# Side-chain replacements in a minibinder for UDP-glucose 4-epimerase

The starting design was a helical minibinder of 66 residues, and it had no reliably predicted way of sitting on its target. That target was UDP-glucose 4-epimerase from Burkholderia, though the sequence used may be just one domain of it.

Target sequence: MTLQGNIHERDWSVEVETRPCESGEFRCRVSVEHGTGAGRFHHTFEHSHAYPTEHEAMIEGLRAGMTWIELKMSQAFNV

Starting design: SEAERASDALQGTMLELVERARAGLATEEDKERAREALATLSEYEAEIDPEVVQLLRNGFENFLRQ

Computed backbone of the complex, before any changes:
């Protein structure tokens, strides 16, 4: 069973898809986008941690994606 | 591929260390992890998306400055 979650804003988005592991825990795949038009950045990665429930994996995946976006944005402000 | 797995692992490590620093839980061991991550990043740099490389390098370097 898989669970999908997403957050979409005007100039960024995070999408998460969960998957079960052999341990009975859940991991997630995180997709992030940032920017508009020709400069839009897109990247996908597997979250490094497994969680006891699918819901936790989805929530933590969304949090990780938002942190990723925040770090990217802060590098633009890093004066 | 090996480079893709390395990139995923580096991104996971960076995000974990940022979360630990924000929670006030970062340790000297975490700084060593960041240094090792920079070495790994340099090893695969040519095979990873340059924009991702820049983000990872900046993230780990900023972690080490604090």
């Amino acid at each position: 069973m898989t669970l999908q979650g997403n957050i979409h804003e005007r100039d960024w988005s995070v999408e998460v898809e969960t998957r079960p592991c052999e341990s009975g825990e859940f991991r997630c795949r995180v997709s992030v986008e940032h920017g508009t038009g020709a400069g839009r950045f897109h990247h996908t990665f597997e979250h490094s941690h497994a969680y006891p429930t699918e819901h936790e994996a989805m929530i933590e995946g969304l949090r990780a994606g938002m942190t990723w976006i925040e770090l990217k944005m802060s590098q633009a402000f890093n004066v | 591929s090996e480079a893709e797995r390395a990139s995923d692992a580096l991104q996971g490590t960076m995000l974990e260390l940022v979360e630990r620093a924000r929670a006030g839980l970062a340790t000297e061991e975490d700084k060593e992890r960041a240094r090792e991550a920079l070495a790994t990043l340099s090893e695969y740099e040519a095979e990873i998306d340059p924009e991702v490389v820049q983000l990872l390098r900046n993230g780990f370097e900023n972690f080490l400055r604090q």

All structures and binding outcomes here were computed, and none was measured in an experiment. Each trial made one or more replacements in the parent sequence, meaning the best design up to that point, and was compared with it.

## 1. R22L

After R22L, the binder was predicted to lose affinity relative to the parent sequence. The replacement traded a long, positively charged side chain on the binder's first helix for a shorter hydrophobic one. Neither design had a dependable pose, so contacts could not explain the loss. R22 was kept.

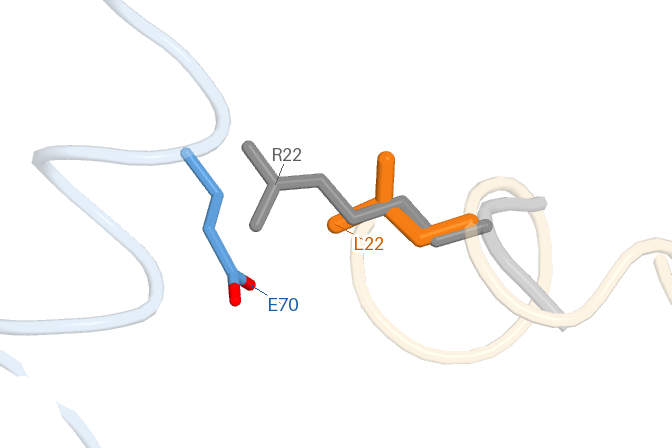
R22L near target E70, with the old binder laid onto the new pose, the old side chain in gray, the new one in orange and the target residue in blue. Here and below, any dashes link polar atoms that lie close in one sampled model; the discussion ignores those that don't recur across predictions.

## 2. Q11D

The Q11D variant was compared with the parent sequence, and its predicted binding was judged far better. With glutamine at this first-helix position, the binder had no settled placement. With aspartate it took up a defined one, in which D11 hydrogen-bonded to target H43 and W68 and lay against target H43 and F45.

Histidine and tryptophan rings carry NH groups that can donate hydrogen bonds, and a carboxylate is a strong acceptor. The short aspartate probably anchored the helix by meeting these donors at the edge of an aromatic patch. This variant became the parent sequence.

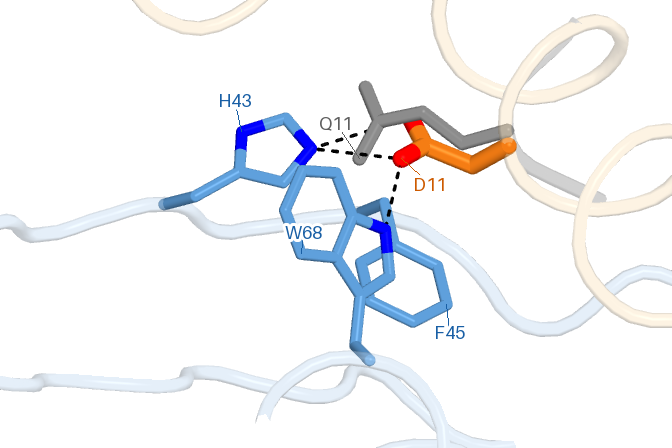
Q11D with target H43, F45 and W68.

## 3. E19D

E19D was flagged as likely to make little difference to predicted affinity. On the first helix, E19 formed a salt bridge with target R63, and D19 did the same despite being a methylene shorter. The long, flexible arginine could presumably reach either acid. The parent sequence kept E19.

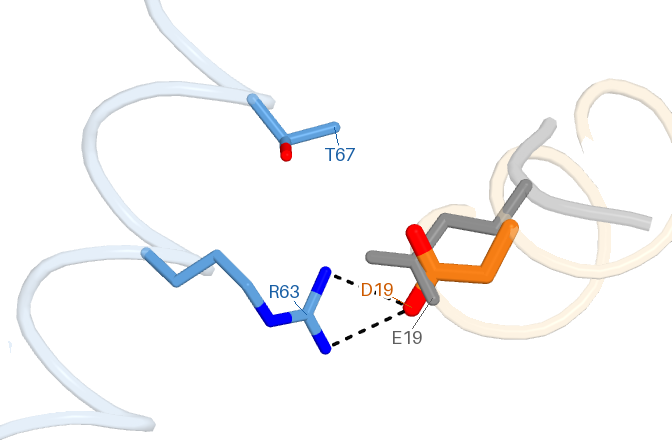
E19D with target R63 and T67.

## 4. M14D, E19D, E51V and N58H

The computed estimate was that M14D, E19D, E51V and N58H together weakened binding greatly. In the parent sequence, first-helix M14 rested on target L71 and E19 paired with target R63. On the third helix, E51 lay against target F41 and N58 only grazed target Q75. The variant could no longer be placed reliably.

Putting a charge against a leucine made M14D a plausible cause, particularly as E19D had been harmless alone, but the trial did not separate the replacements. None was carried forward.

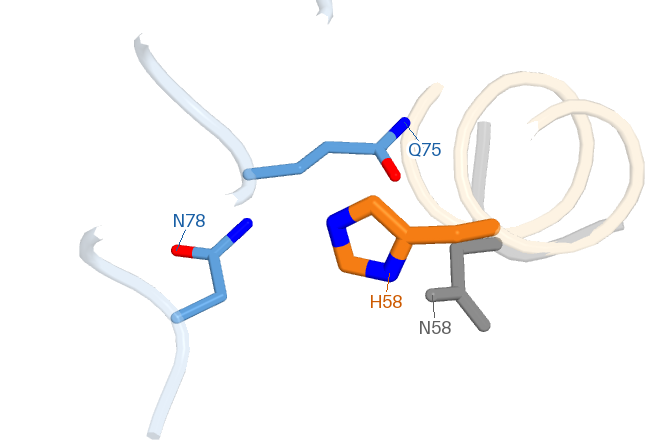
N58H with target Q75 and N78, the variant laid onto the earlier design's pose.

## 5. S42N

Carrying S42N, the binder was expected to attach about as firmly as the parent sequence. Position 42 lay on the binder's second helix, where neither serine nor asparagine made lasting contact with the target. Exchanging small polar residues away from the interface apparently mattered little, and S42 stayed.

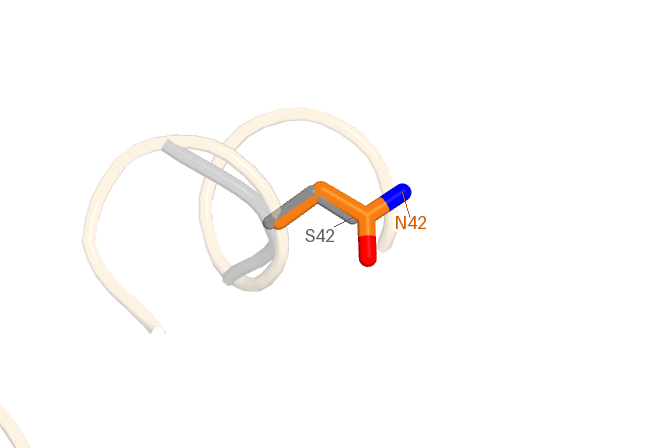
S42N, with no target residue close enough to be drawn.

## 6. L15R

After L15R, the binder showed a large loss in predicted affinity. L15 projected from the first helix into a mostly nonpolar patch formed by target F45, A64, T67 and W68. With arginine there, no trustworthy pose remained. Burying a charged group means stripping away its water, and these residues offered no opposite charge in return, which probably accounted for the loss along with arginine's greater length. L15 was retained.

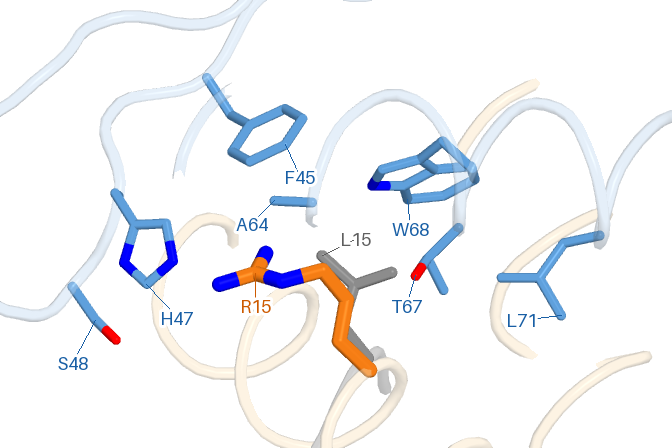
L15R with target F45, H47, S48, A64, T67, W68 and L71.

## 7. L15N

Set against the parent sequence, the L15N variant was judged far worse in modelled binding. N15 still touched target A64 and T67, but lost leucine's contacts with the rings of target F45 and W68. Binder D11 gained packing against target W68, which did not make up the difference.

Asparagine is uncharged and not much smaller than leucine, so charge and bulk could not explain both results at this position. The simpler inference was that the patch favored a hydrophobic side chain. Leucine stayed.

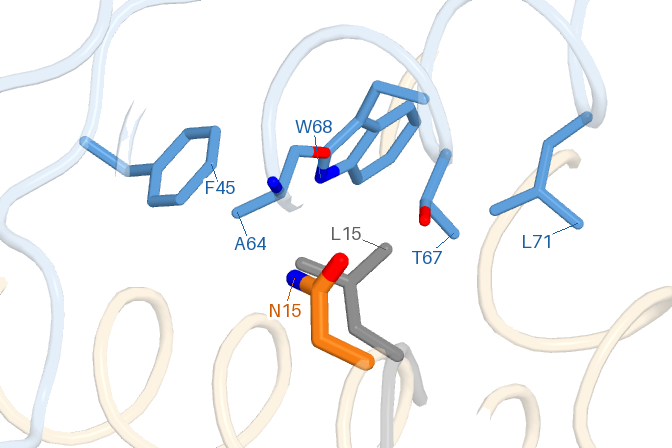
L15N with target F45, A64, T67, W68 and L71.

## 8. D8L

D8L was flagged for a predicted loss of affinity. Early in the first helix, D8 lay against target F45 and E46 and hydrogen-bonded to the backbone of E46. L8 preserved the packing but not the hydrogen bond, while binder M14 picked up a contact with target W68. A leucine side chain cannot accept a hydrogen bond, and that polar link seemed to be worth more than the added nonpolar contact. D8 was kept.

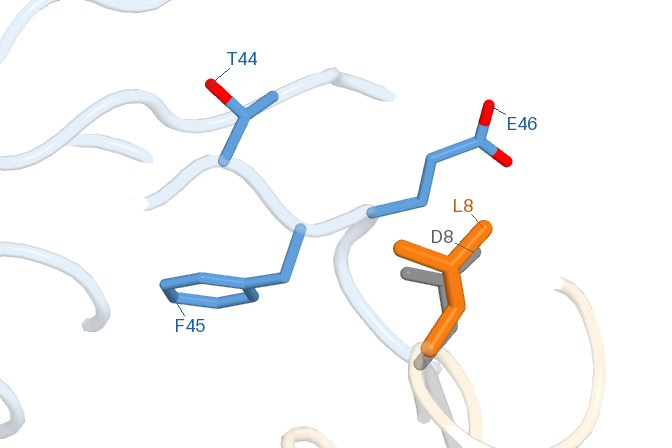
D8L with target T44, F45 and E46.

## 9. L55M

The prediction was that L55M strengthened binding. On the third helix, L55 sat against target F41, W68, K72 and Q75, and its backbone hydrogen-bonded to Q75. M55 kept all of these except the contact with F41.

The contacts alone did not explain the gain, although the flexible, unbranched methionine may have fitted this surface more comfortably. The variant became the parent sequence.

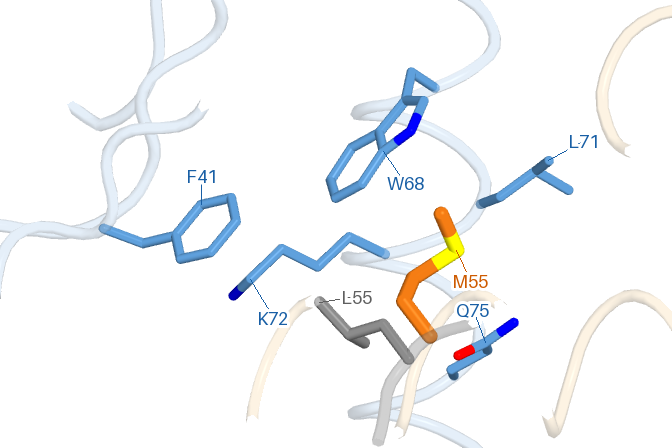
L55M with target F41, W68, L71, K72 and Q75.

## 10. E19D, M55L, G59V and Q66F

Carrying E19D, M55L, G59V and Q66F, the binder was predicted to attach more firmly. G59, on the third helix, had only brushed target Q75, whereas V59 packed against target F77. At the binder's C-terminus, Q66 had lacked a regular partner, whereas F66 rested on target V79. E19 had no persistent contact in this parent sequence, and D19 restored the salt bridge to target R63.

Back as leucine, binder residue 55 kept target W68 and K72, gave up Q75 and reached L71. Elsewhere, binder D11 and M14 gained packing against target W68, and binder E51 formed a salt bridge with target K72.

Extending hydrophobic contact to the target's terminal loop was a plausible source of the gain, but no replacement could be credited alone. All four entered the parent sequence.

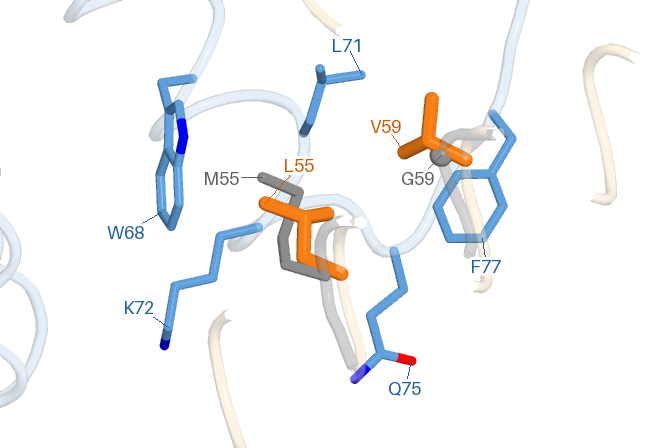
M55L and G59V with target W68, L71, K72, Q75 and F77.

## 11. R22A

After R22A, the binder was expected to have lower affinity than the parent sequence. R22 formed a salt bridge with target E70, while the small, neutral A22 made no lasting contact. Removing that charge pair was the likely cost, and arginine was retained.

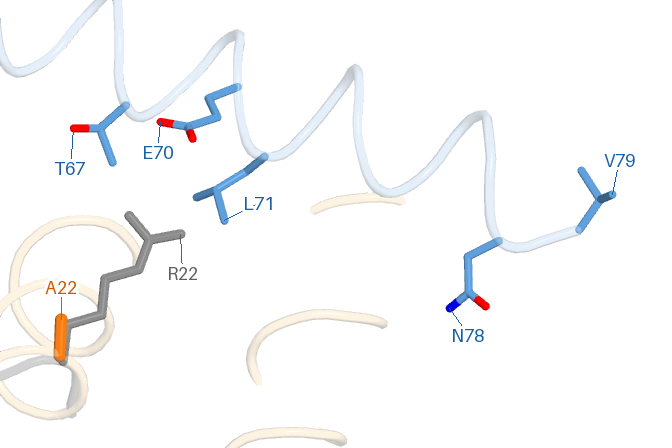
R22A with target T67, E70, L71, N78 and V79.

## 12. R22E

The R22E variant was weighed against the parent sequence, and its computed binding was judged worse. The salt bridge to target E70 disappeared, and E22 found no other partner. Although glutamate could repel E70, the loss was of the same broad size as with alanine, suggesting that the missing positive charge was the shared problem. R22 stayed.

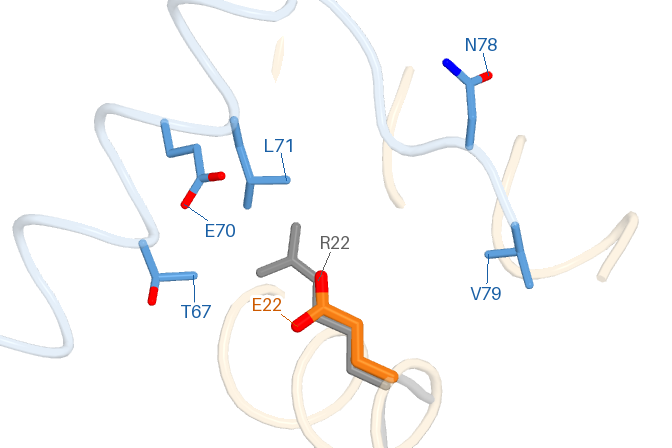
R22E with target T67, E70, L71, N78 and V79.

## 13. A21V, R22V, N58R and F66W

The combination of A21V, R22V, N58R and F66W was flagged for a large predicted loss of affinity. V21 lost alanine's faint contact with target V79, V22 lost the salt bridge to target E70, and W66 did not reproduce phenylalanine's packing against V79. R58 just skimmed target Q75 and N78, where N58 had made no consistent contact.

The single replacements at binder position 22 suggested that losing arginine contributed, but they had cost less than this, so other changes probably added to the damage. The parent sequence was unchanged.

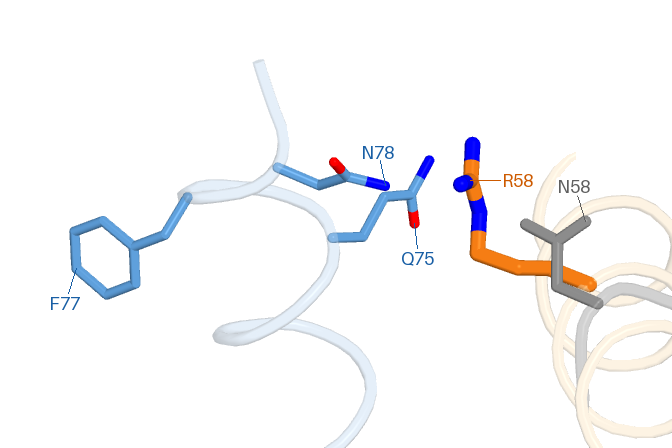
N58R with target Q75, F77 and N78.

## 14. N58R

The computed estimate was that N58R alone left binding about the same. N58 had no regular partner, whereas R58 hydrogen-bonded to the backbone of target L71 and lay along target Q75. New contacts need not bring a net benefit, and here the cost of ordering a long, well-solvated side chain may have cancelled them. The result also made N58R an unlikely sole cause of the previous loss. N58 was kept.

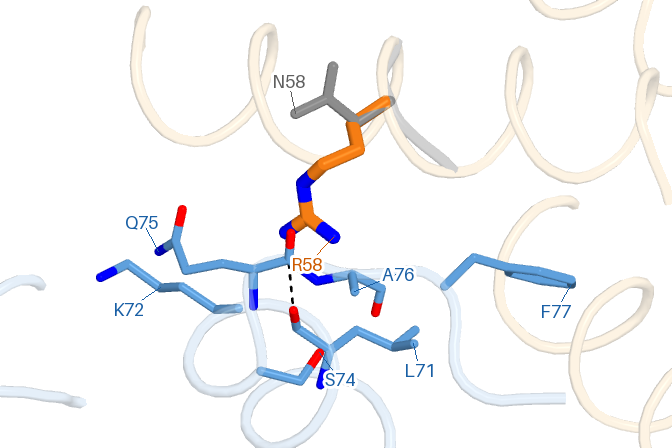
N58R with target L71, K72, S74, Q75, A76 and F77.

## 15. G12P

Carrying G12P, the binder was predicted to attach far less firmly. G12 made only glancing contact with target S48, yet the proline variant had no dependable pose. Proline lacks the backbone NH needed within a helix, and this position lay between binder D11 and L15. Distortion of that stretch, or crowding against the target, was a reasonable explanation. Glycine stayed.

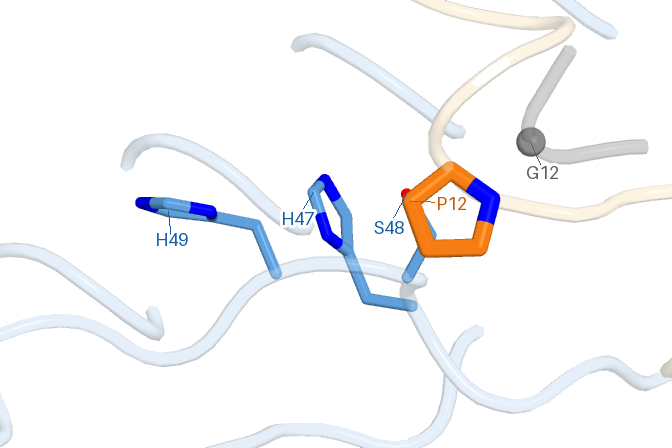
G12P with target H47, S48 and H49, the variant laid onto the earlier design's pose.

## 16. V52N

After V52N, the binder showed a steep drop in modelled affinity. On the third helix, V52 nestled among the rings of target F41, H43 and W68. N52 touched only H43, to which it formed a hydrogen bond, and binder D11 also lost its packing against target W68. As at binder position 15, a polar amide seemed a poor substitute for a hydrocarbon facing aromatic rings, even with a hydrogen bond gained. V52 was retained.

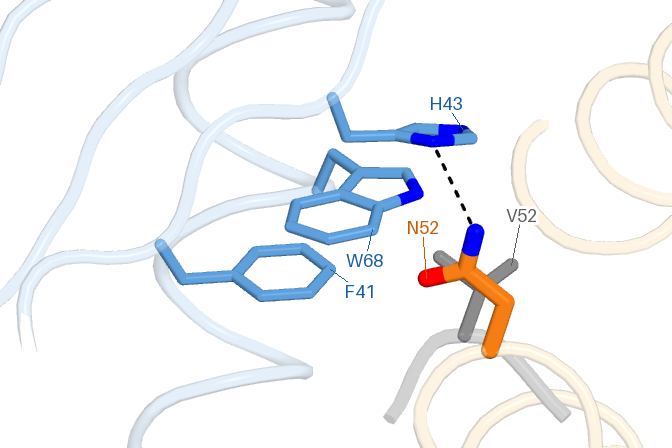
V52N with target F41, H43 and W68.

## 17. D8Y

Compared with the parent sequence, the D8Y variant was judged worse in predicted binding. Y8 still lay against target F45 and E46, but the hydrogen bond to the E46 backbone was gone, as was the packing of binder D11 against target W68. Leucine and tyrosine had both forfeited the same bond, supporting the idea that this position favored a short acceptor. D8 stayed.

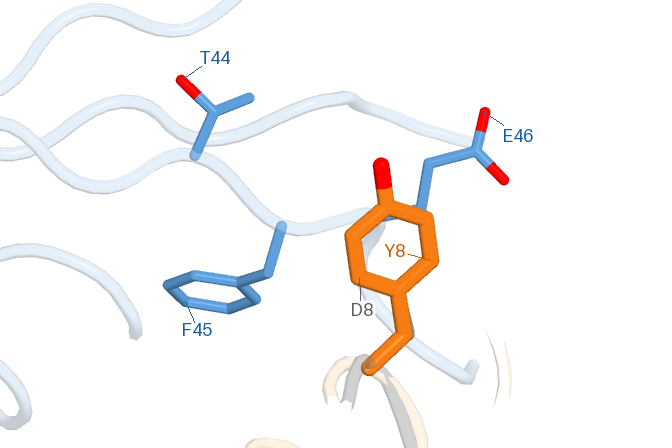
D8Y with target T44, F45 and E46.

## 18. M14Q, R22E, E51G and F66E

Together, M14Q, R22E, E51G and F66E were flagged for a severe loss of predicted affinity. In the parent sequence, M14 covered target W68 and L71, R22 paired with target E70, E51 touched target F41 and paired with target K72, and F66 rested on target V79. The variant had no reliable placement.

These replacements made hydrophobic positions polar, reversed a charge and put a flexible glycine in a helix. Only R22E had been tried alone, with a smaller loss, so the others probably contributed in unknown shares. None was adopted.

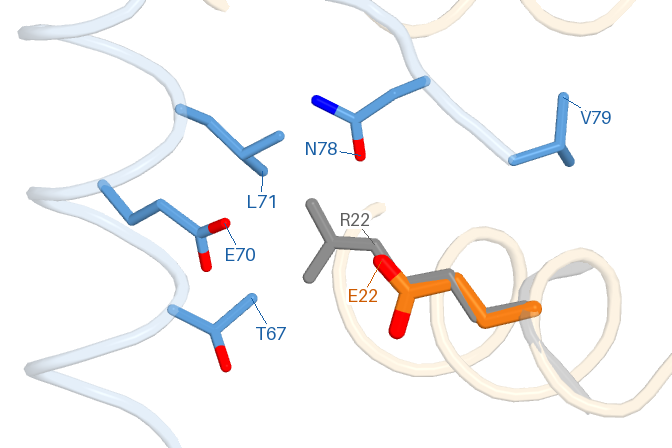
R22E with target T67, E70, L71, N78 and V79, the variant laid onto the earlier design's pose.

## The final design

The best design was the parent sequence established in trial 10: SEAERASDALDGTMLELVDRARAGLATEEDKERAREALATLSEYEAEIDPEVVQLLRNVFENFLRF

It differed from the start by Q11D, E19D, G59V and Q66F, since L55M had been reversed. Its interface was modelled with confidence, and its predicted binding was far better than that of the starting design.

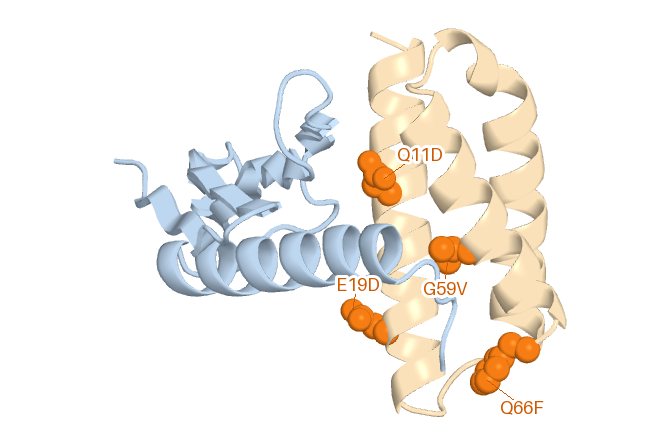
The whole final complex, with the target in pale blue, the binder in pale orange and the side chains that differ from the start as orange spheres.

## What the target favored

The predictions favored a hydrophobic center, presented by the binder's first and third helices around target W68. Binder L15 and V52 had the clearest support, with M14, V18 and L55 covering neighboring target L71. Either leucine or methionine served at binder position 55. Binder V59, N62 and F66 extended the interface to target F77 and V79, though their separate contributions were not established.

Around that center, the predictions favored well-matched polar groups on the binder: aspartate at 11 for target H43 and W68, aspartate at 8 for the backbone of target E46, and arginine at 22 for target E70. Either acid at binder position 19 could pair with target R63, and binder E51 paired with target K72.

They disfavored polar or charged side chains at binder position 15, a polar one at 52, proline at 12, bulky substitutes for D8 and loss of the positive charge at 22. The single replacements at binder positions 42 and 58 made little predicted difference.